# Editing a minibinder against molybdopterin synthase catalytic subunit

The target was the molybdopterin synthase catalytic subunit from Sphingomonadales.

Target sequence: MAITVKLLDKPFNPGACVGPFTSAHPGLGAVCSFVGEVRGEDGVEALELLHYDRMTVRGMERLARNAAGRFALMGLIIVHRTGIMLPGESIVLVSACASHRRAAIDAVDYCMDHLKADSWFWKREKREGNWHWVEPRTADHADLARWSE

Starting binder sequence: NEEDRKYYLEMGEDLIEAFKQLLKTEPESKKQLGKIARHSFEVYKKQLERAGLADIKELQEILEEYKREVLEQV

The two are predicted to dock like this:
């Protein structure tokens, strides 16, 4: 089973990541992918995600191993951006492949719930030339409850 | 397990250092950074609980240091 985890400080193309991944596993039953993008509404000029050192990658690697232990996967990709991003740029890709759709879908959902709830990133937005810190949302923790066990 | 214990010790130390630097370099954002730091503290604490490490003395000391060096400064 193949696991890929990357933290990038420059733009990436999710499609370019998924194509080789699915081609490497002939005979797949299912591939599920989620892509998060920077929204360009309400005057947002840029998004910045900050993190501290390589603990973020190690945390995402632990998450990927946990997902692989929980679901019957053939492969899992997590690619996440850090740094300054412009509207329309991809923030995160989670892609899972498996023999059966439920495992692939659930793994992506599981990974995204944990990525959103875990505070490996701190966020600020640029508006009218100025940066503003974004208050974290407590609702993200409720999403983790359904994976308790 | 010992690998998880080391991971969370390093993570806690890095969180403390990161917020101390942010508060030092961006004093005008103190109120906003305080809210972010309190949220990060609660997430870190929950991560320790999920990992079964909440009662480890070294990690409890990290939680107290975070309160003293970060949360009490905002």
């Amino acid at each position: 089973m193949a696991i890929t985890v990357k933290l990038l400080d420059k733009p990436f193309n999710p499609g370019a990541c998924v194509g080789p991944f699915t081609s490497a596993h002939p005979g797949l039953g299912a591939v599920c992918s989620f892509v998060g993008e920077v929204r360009g509404e309400d005057g947002v000029e840029a998004l910045e995600l900050l993190h501290y050192d390589r603990m973020t990658v190690r945390g995402m690697e632990r998450l990927a191993r946990n997902a692989a232990g929980r679901f019957a996967l053939m492969g899992l990709i997590i690619v996440h951006r850090t740094g300054i991003m412009l509207p329309g740029e991809s923030i995160v890709l989670v892609s899972a492949c498996a023999s059966h759709r439920r495992a692939a879908i659930d793994a992506v959902d599981y990974c995204m719930d944990h990525l959103k709830a875990d505070s490996w990133f701190w966020k600020r937005e640029k508006r009218e030339g100025n940066w503003h810190w974004v208050e974290p949302r407590t609702a993200d923790h409720a999403d983790l409850a359904r994976w308790s066990e | 397990n010992e690998e998880d214990r080391k991971y969370y010790l390093e993570m806690g130390e890095d969180l403390i250092e990161a917020f101390k630097q942010l508060l030092k370099t961006e004093p005008e954002s103190k109120k906003q950074l305080g809210k972010i730091a309190r949220h990060s503290f609660e997430v870190y604490k929950k991560q320790l609980e999920r990992a079964g490490l909440a009662d480890i003395k070294e990690l409890q000391e990290i939680l107290e240091e975070y309160k003293r060096e970060v949360l009490e400064q905002v």

All structures and binding effects described here were predicted by computation rather than observed in experiments.

1. The first mutant applied Ala18Asn + Tyr44Phe to the starting binder, which served as the template. Ala18, in helix 1, touched target Trp122, while Tyr44, in helix 2, had no consistent partner. The pair was predicted to impair binding and was discarded. Asn18 still met the tryptophan, but binder Gln47 lost its hydrogen bond to target Asp118. A polar amide may have been a poor neighbor for the aromatic ring.

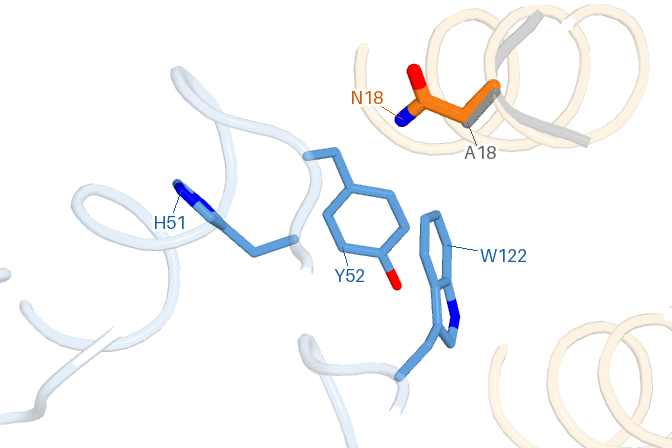
Ala18Asn near target His51, Tyr52 and Trp122, with the old side chain gray, the new one orange and target residues blue. Each close-up shows one of several predicted models, with close polar atoms joined by dashes; some don't hold up in repeat predictions, and the text doesn't count them.

2. Asp14Tyr + Arg50Leu replaced an aspartate lying against target Tyr52 and Met55, and an arginine salt-bridged to target Asp118. Against the template, this mutant lost on predicted binding. Tyr14 kept only Met55, Leu50 reached target Ser148, and binder Leu15, Ile36 and Ser40 let go of target Trp122. The missing charge pair and the looser hold on the tryptophan probably outweighed new contacts elsewhere.

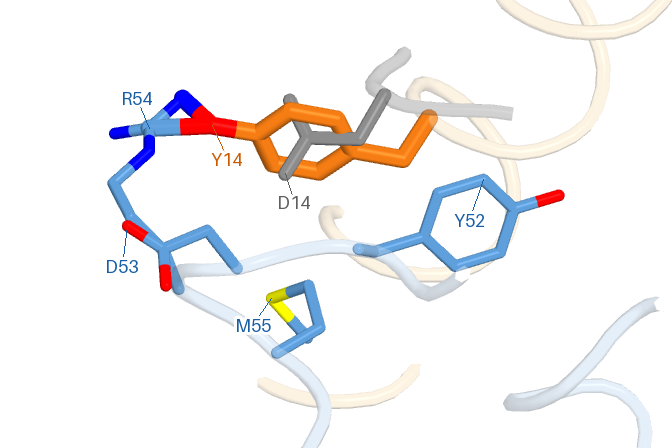
Asp14Tyr beside target Tyr52, Asp53, Arg54 and Met55.

3. Glu10Lys + Asp14Glu changed two acids that touched target Met55. Glu10 also formed a salt bridge with target Arg58, and Asp14 met target Tyr52. Owing to these edits, the modelled complex weakened. Lys10 kept Met55 but lost the bridge, while the longer Glu14 came close to target Asp53, suggesting repulsion. Even an edit that conserves charge can move that charge somewhere unfavorable.

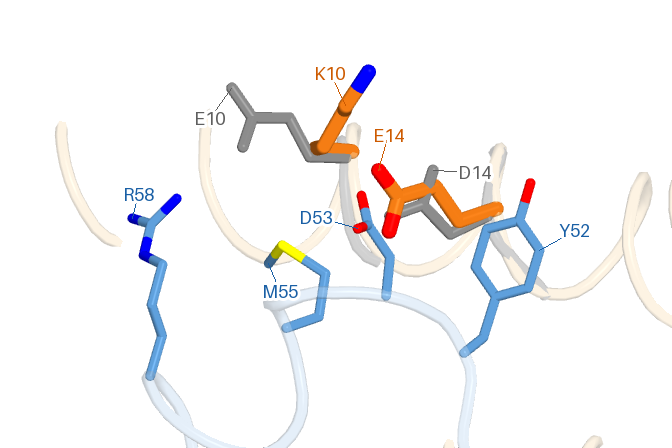
Glu10Lys + Asp14Glu with target Tyr52, Asp53, Met55 and Arg58.

4. Met11Gln + Gln47Ala altered a methionine that grazed target Met55 and Trp120, and a glutamine hydrogen-bonded to target Asp118. Within the binding region, these edits had a roughly neutral influence on predicted binding, so the template stayed. Gln11 made only glancing contacts and Ala47 had no lasting ones. A new hydrogen bond from binder Tyr7 to target Trp120 may have offset the lost one.

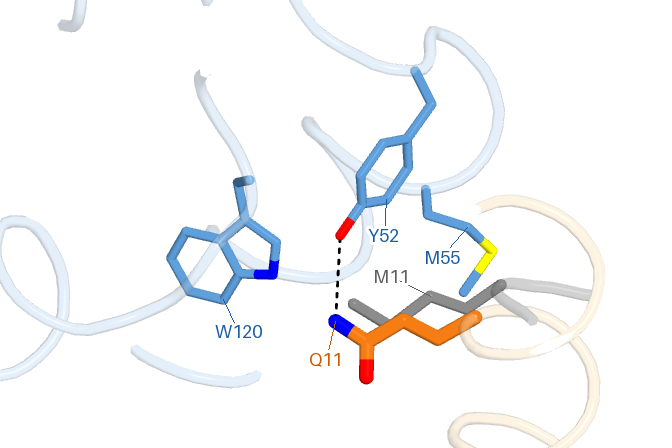
Met11Gln near target Tyr52, Met55 and Trp120.

5. Lys35Val + Gln47Glu replaced the binder's salt-bridge partner for target Glu135 and its hydrogen-bond partner for target Asp118. The combination was computed to impair binding. Val35 touched Glu135 without pairing charges, and the binder shifted on the target, with Glu47 bridging to target Arg62. An acid at position 47 may have been pushed away from Asp118 and drawn toward the arginine.

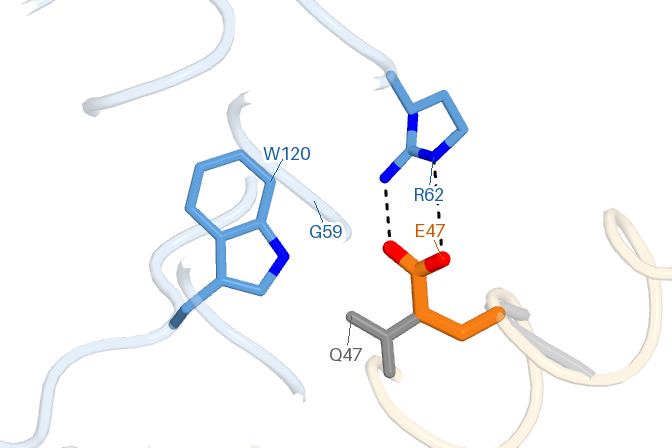
Gln47Glu with target Gly59, Arg62 and Trp120, the old binder overlaid on the new pose.

6. Leu15Ile + Lys35His edited a leucine resting on target Trp122 and the lysine paired with target Glu135. Compared with the template, the mutant was expected to lose on binding. Ile15 met target Tyr52 instead, and His35 stayed beside Glu135 with no salt bridge. Histidine is mostly uncharged at neutral pH, which could explain part of the loss, as could the altered packing of isoleucine.

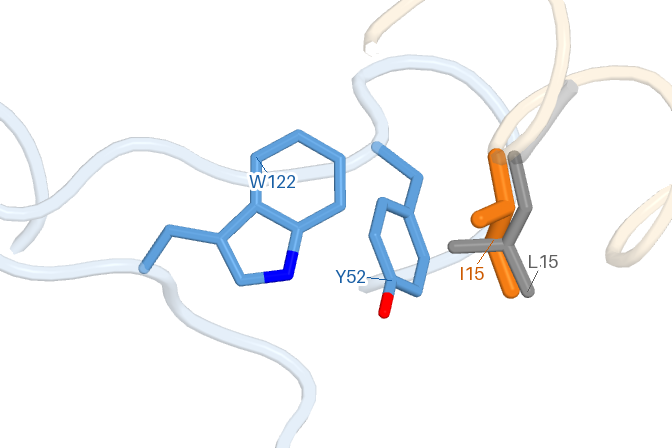
Leu15Ile with target Tyr52 and Trp122.

7. Asp14Gln + Ile36Thr changed the aspartate next to target Tyr52 and Met55, and an isoleucine nestled among target Trp122, Trp133 and Pro136. With these edits, the predicted complex weakened greatly. Gln14 retained only Met55, and Thr36 only Trp122. Threonine is branched like isoleucine but smaller and polar, so it probably filled this hydrophobic patch poorly, although the edit at position 14 may have shared the blame.

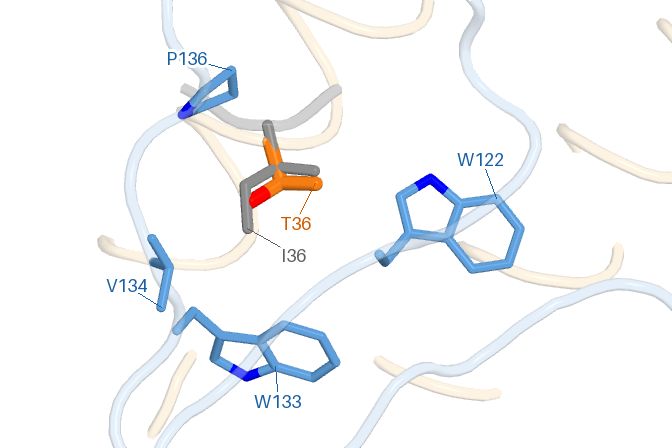
Ile36Thr among target Trp122, Trp133, Val134 and Pro136.

8. Tyr7Trp + Lys35Tyr replaced a tyrosine lying along target Met55, Arg58, Gly59 and Arg62, and the lysine bridged to target Glu135. These edits in the binding region strongly disfavored predicted binding. Trp7 kept the same neighbors, while Tyr35 touched Glu135 without the salt bridge. The contacts hardly explained so large a drop, though the bulkier ring may have fitted the target helix less comfortably.

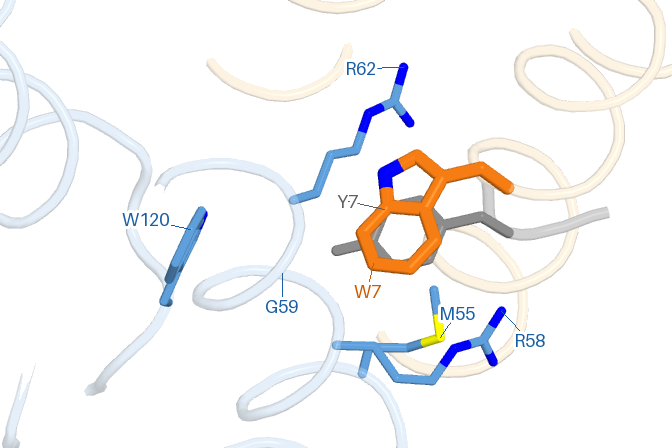
Tyr7Trp beside target Met55, Arg58, Gly59, Arg62 and Trp120.

9. Gln32Glu + Val43Thr changed two helix 2 residues: Gln32 touched target Trp133, and Val43 sat against target Asp118, Ser119 and His141. The pair was worth a look, because it greatly improved predicted binding, and it became the template. Glu32 stayed on Trp133, while Thr43 hydrogen-bonded to Ser119 and His141. Binder Ser29 also gained a hydrogen bond to Trp133, and binder Asp14 one to the target Met55 backbone. Threonine plausibly suited its polar surroundings by offering a hydroxyl in a valine-like shape, but neither edit was tested alone.

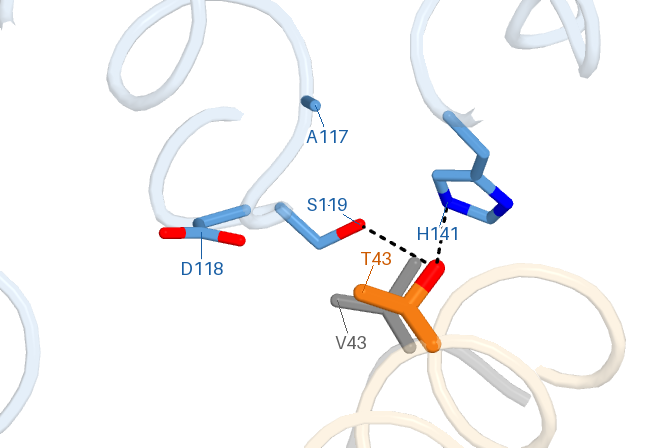
Val43Thr with target Ala117, Asp118, Ser119 and His141.

10. Glu3Phe + Glu10Met replaced one glutamate that brushed target Arg65 and another salt-bridged to target Arg58. Against the new template, the mutant lost heavily on predicted binding. Phe3 found no stable partner, and Met10 lay against target Arg54 and Met55. The recently gained hydrogen bonds of binder Asp14 and Ser29 disappeared. Added hydrophobic contact apparently could not replace these polar interactions.

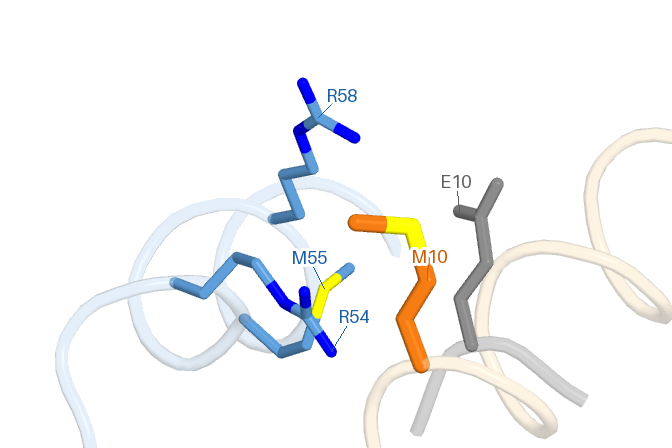
Glu10Met near target Arg54, Met55 and Arg58.

11. Gln21His + Leu33His altered a glutamine at the fringe of target Tyr52 and a leucine against target Trp133. Owing to the pair, the modelled complex weakened sharply. His21 made no lasting contact, His33 only skimmed Trp133, and binder Glu26 lost its salt bridge to target Arg124. The tryptophan probably favored nonpolar leucine over the more polar histidine.

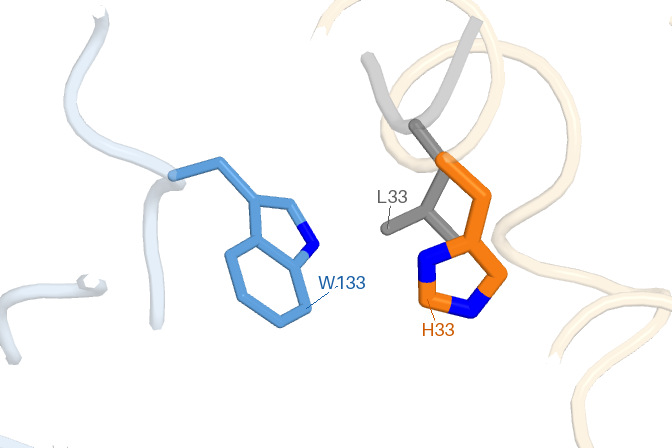
Leu33His beside target Trp133.

12. Glu10Gln + Leu33Phe changed the binder's partners for target Arg58 and Trp133, respectively. In the binding region, these edits were computed to disfavor binding markedly. Gln10 still touched Arg58 but could not form a salt bridge, and Phe33 remained on Trp133. Binder Asp14 took up Arg58 while losing its bond to the target Met55 backbone. The missing charge was a likely cause, perhaps compounded by the bulk of phenylalanine.

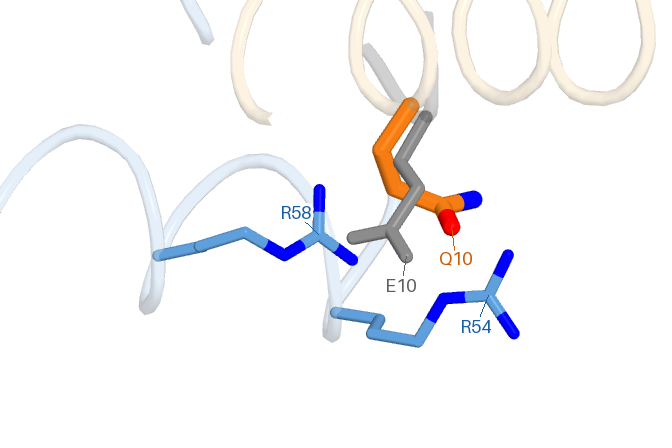
Glu10Gln with target Arg54 and Arg58.

13. Glu10Gln + Glu32Met removed the acid paired with target Arg58 and the acid resting on target Trp133. This combination was predicted to impair binding. Gln10 now touched target Met55, and Met32 spanned target Trp133 and Glu135, while binder Met11 and Asp14 lost hold of Met55. Every mutant lacking Glu10 had fared worse, suggesting that its charge mattered, though a second edit always accompanied its removal.

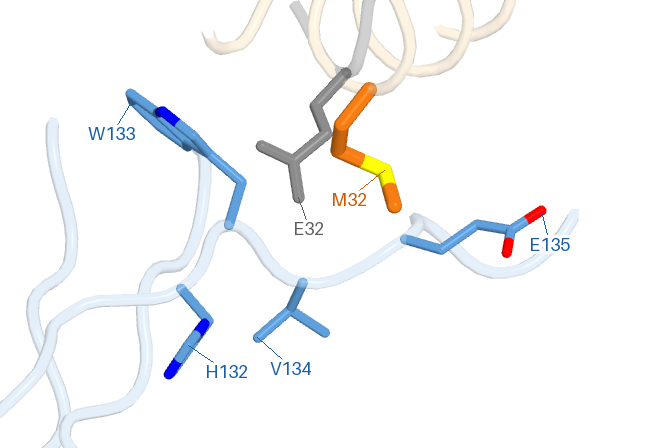
Glu32Met alongside target His132, Trp133, Val134 and Glu135.

14. Met11Asn + His39Ser shortened side chains that touched target Met55 and Pro136, respectively. Against the template, the mutant roughly tied on predicted binding and was not kept. Both new residues retained those partners, and gains elsewhere, such as binder Leu22 meeting target Trp122, came with losses, such as binder Ile36 leaving Pro136. Both positions seemed tolerant of small, neutral, polar residues.

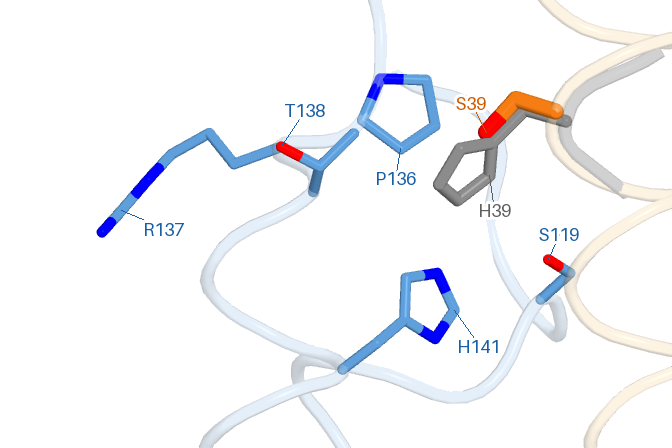
His39Ser near target Ser119, Pro136, Arg137, Thr138 and His141.

15. Met11Gln + Lys46Arg replaced the methionine on target Met55 and a lysine with no regular target partner. Owing to these edits, the predicted complex strengthened, and the mutant became the template. Gln11 stayed against Met55 and hydrogen-bonded to its backbone and to target Arg58. Arg46 lay against target His141 and hydrogen-bonded to it. Met11Gln had formed no such bonds in mutant 4, which tied, so the gain may have depended on Arg46, on keeping Gln47 or on the changed template.

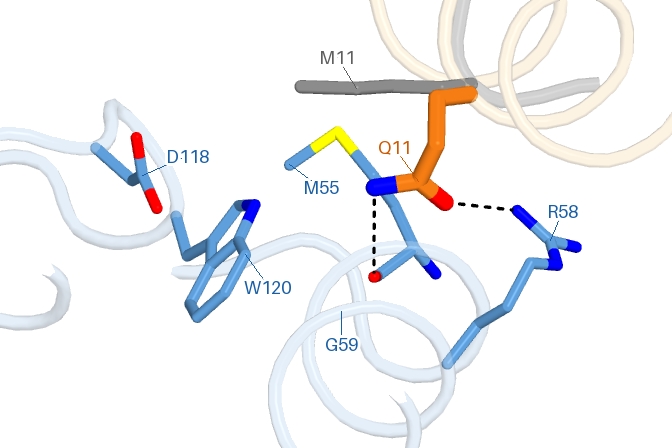
Met11Gln with target Met55, Arg58, Gly59, Asp118 and Trp120.

16. Tyr7Glu + Lys35Tyr exchanged the ring covering target Arg58, Gly59 and Arg62, and a lysine that by now only grazed target Glu135. These edits within the binding region strongly disfavored modelled binding. Glu7 formed salt bridges with target Arg62 and Arg65, and Tyr35 leaned on Glu135. However, binder Asp4 lost its own bridge to Arg62, and binder Gln11 its bond to the target backbone. The new charge pairs probably competed with an existing one while sacrificing the ring's broad contact.

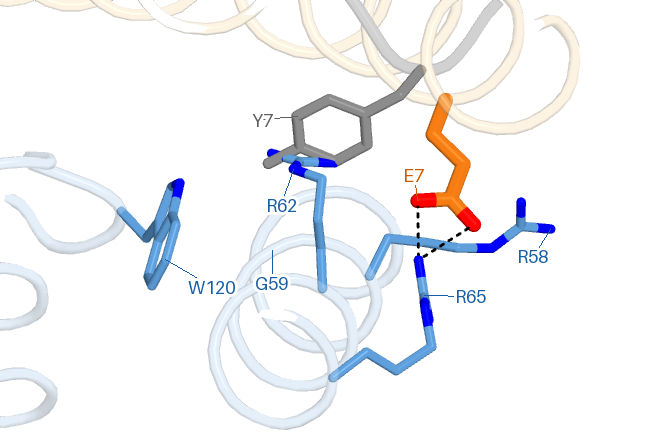
Tyr7Glu near target Arg58, Gly59, Arg62, Arg65 and Trp120.

17. Ala18Trp + Arg46Ser enlarged an alanine touching target Tyr52 and Trp122, and shortened the arginine bonded to target His141. The pair was expected to impair binding. Trp18 additionally reached target Leu50 and His51, but Ser46 lost touch with the target, and binder Ser29 gave up its hydrogen bond to target Trp133. Either the loss of arginine outweighed the extra contact, or the large ring unsettled the surrounding fit.

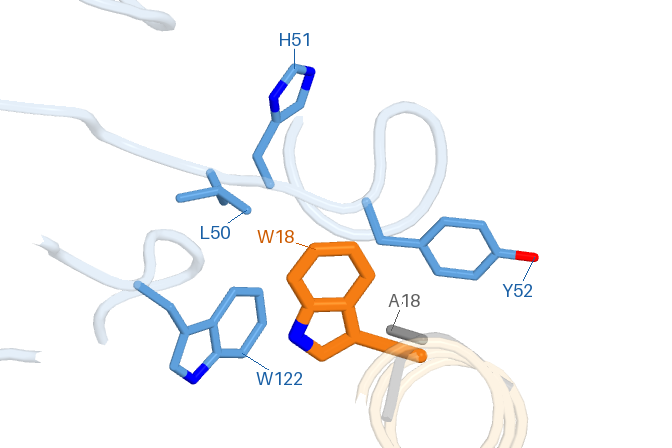
Ala18Trp beside target Leu50, His51, Tyr52 and Trp122.

18. Gln11Asp + Glu17Arg changed the glutamine bonded to target Met55 and Arg58, and a glutamate against target Tyr52. Against the template, the mutant lost substantially on predicted binding. Asp11 still touched Met55 but hydrogen-bonded to Tyr52 instead, Arg17 had no settled contact, and binder Asp14 lost its salt bridge to Arg58. Aspartate cannot donate glutamine's hydrogen bond to a backbone carbonyl, and an added arginine may have been unwelcome near the basic target helix.

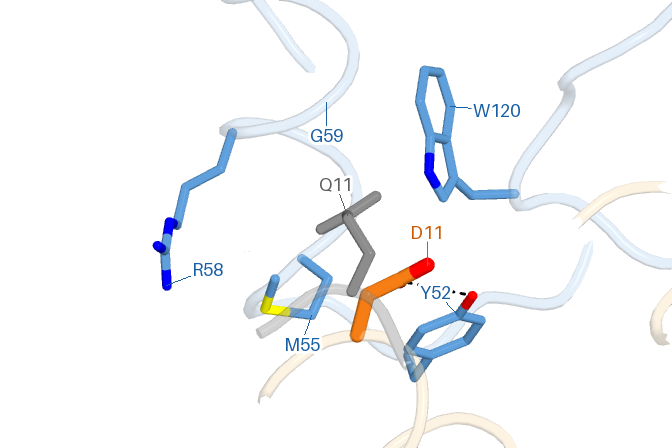
Gln11Asp with target Tyr52, Met55, Arg58, Gly59 and Trp120.

The best design overall was mutant 15, which carried Met11Gln + Gln32Glu + Val43Thr + Lys46Arg and was predicted to bind far better than the starting binder, with a confidently modelled interface.

Final binder sequence: NEEDRKYYLEQGEDLIEAFKQLLKTEPESKKELGKIARHSFETYKRQLERAGLADIKELQEILEEYKREVLEQV

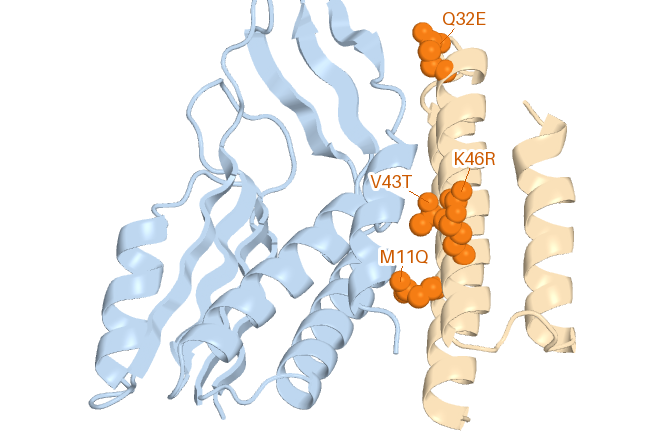
The whole final complex, with the target pale blue, the binder pale orange and side chains that differ from the start as orange spheres.

Along binder helix 1, the predictions favored acids facing the target's arginines: Asp4 for Arg62, Glu10 for Arg58, and Asp14 for Arg54 and Arg58. Between them, binder Tyr7 supplied a ring over target Gly59, and binder Gln11 a neutral amide that reached the target Met55 backbone. Around target Trp122 and Trp133, the best design retained the binder's nonpolar Ala18, Phe19, Leu22, Leu33 and Ile36. These were bordered by binder Glu32, hydrogen bonds from binder Ser29 and Ser40, and a salt bridge from binder Glu26 to target Arg124. Farther along helix 2, the predictions favored hydrogen-bonding side chains, with binder Thr43, Arg46 and Gln47 engaging the patch formed by target Asp118, Ser119 and His141.

The predictions disfavored mutants that replaced binder Tyr7, Glu10, Asp14 or Lys35, put polar residues at positions 18, 33 or 36, added bulky rings at 18 or 33, or placed acids at 11 or 47. Because the edits came in pairs, each of these preferences remained an inference. Overall, the predicted gains came with modest changes that added hydrogen bonds while preserving the nonpolar center and the acids of helix 1.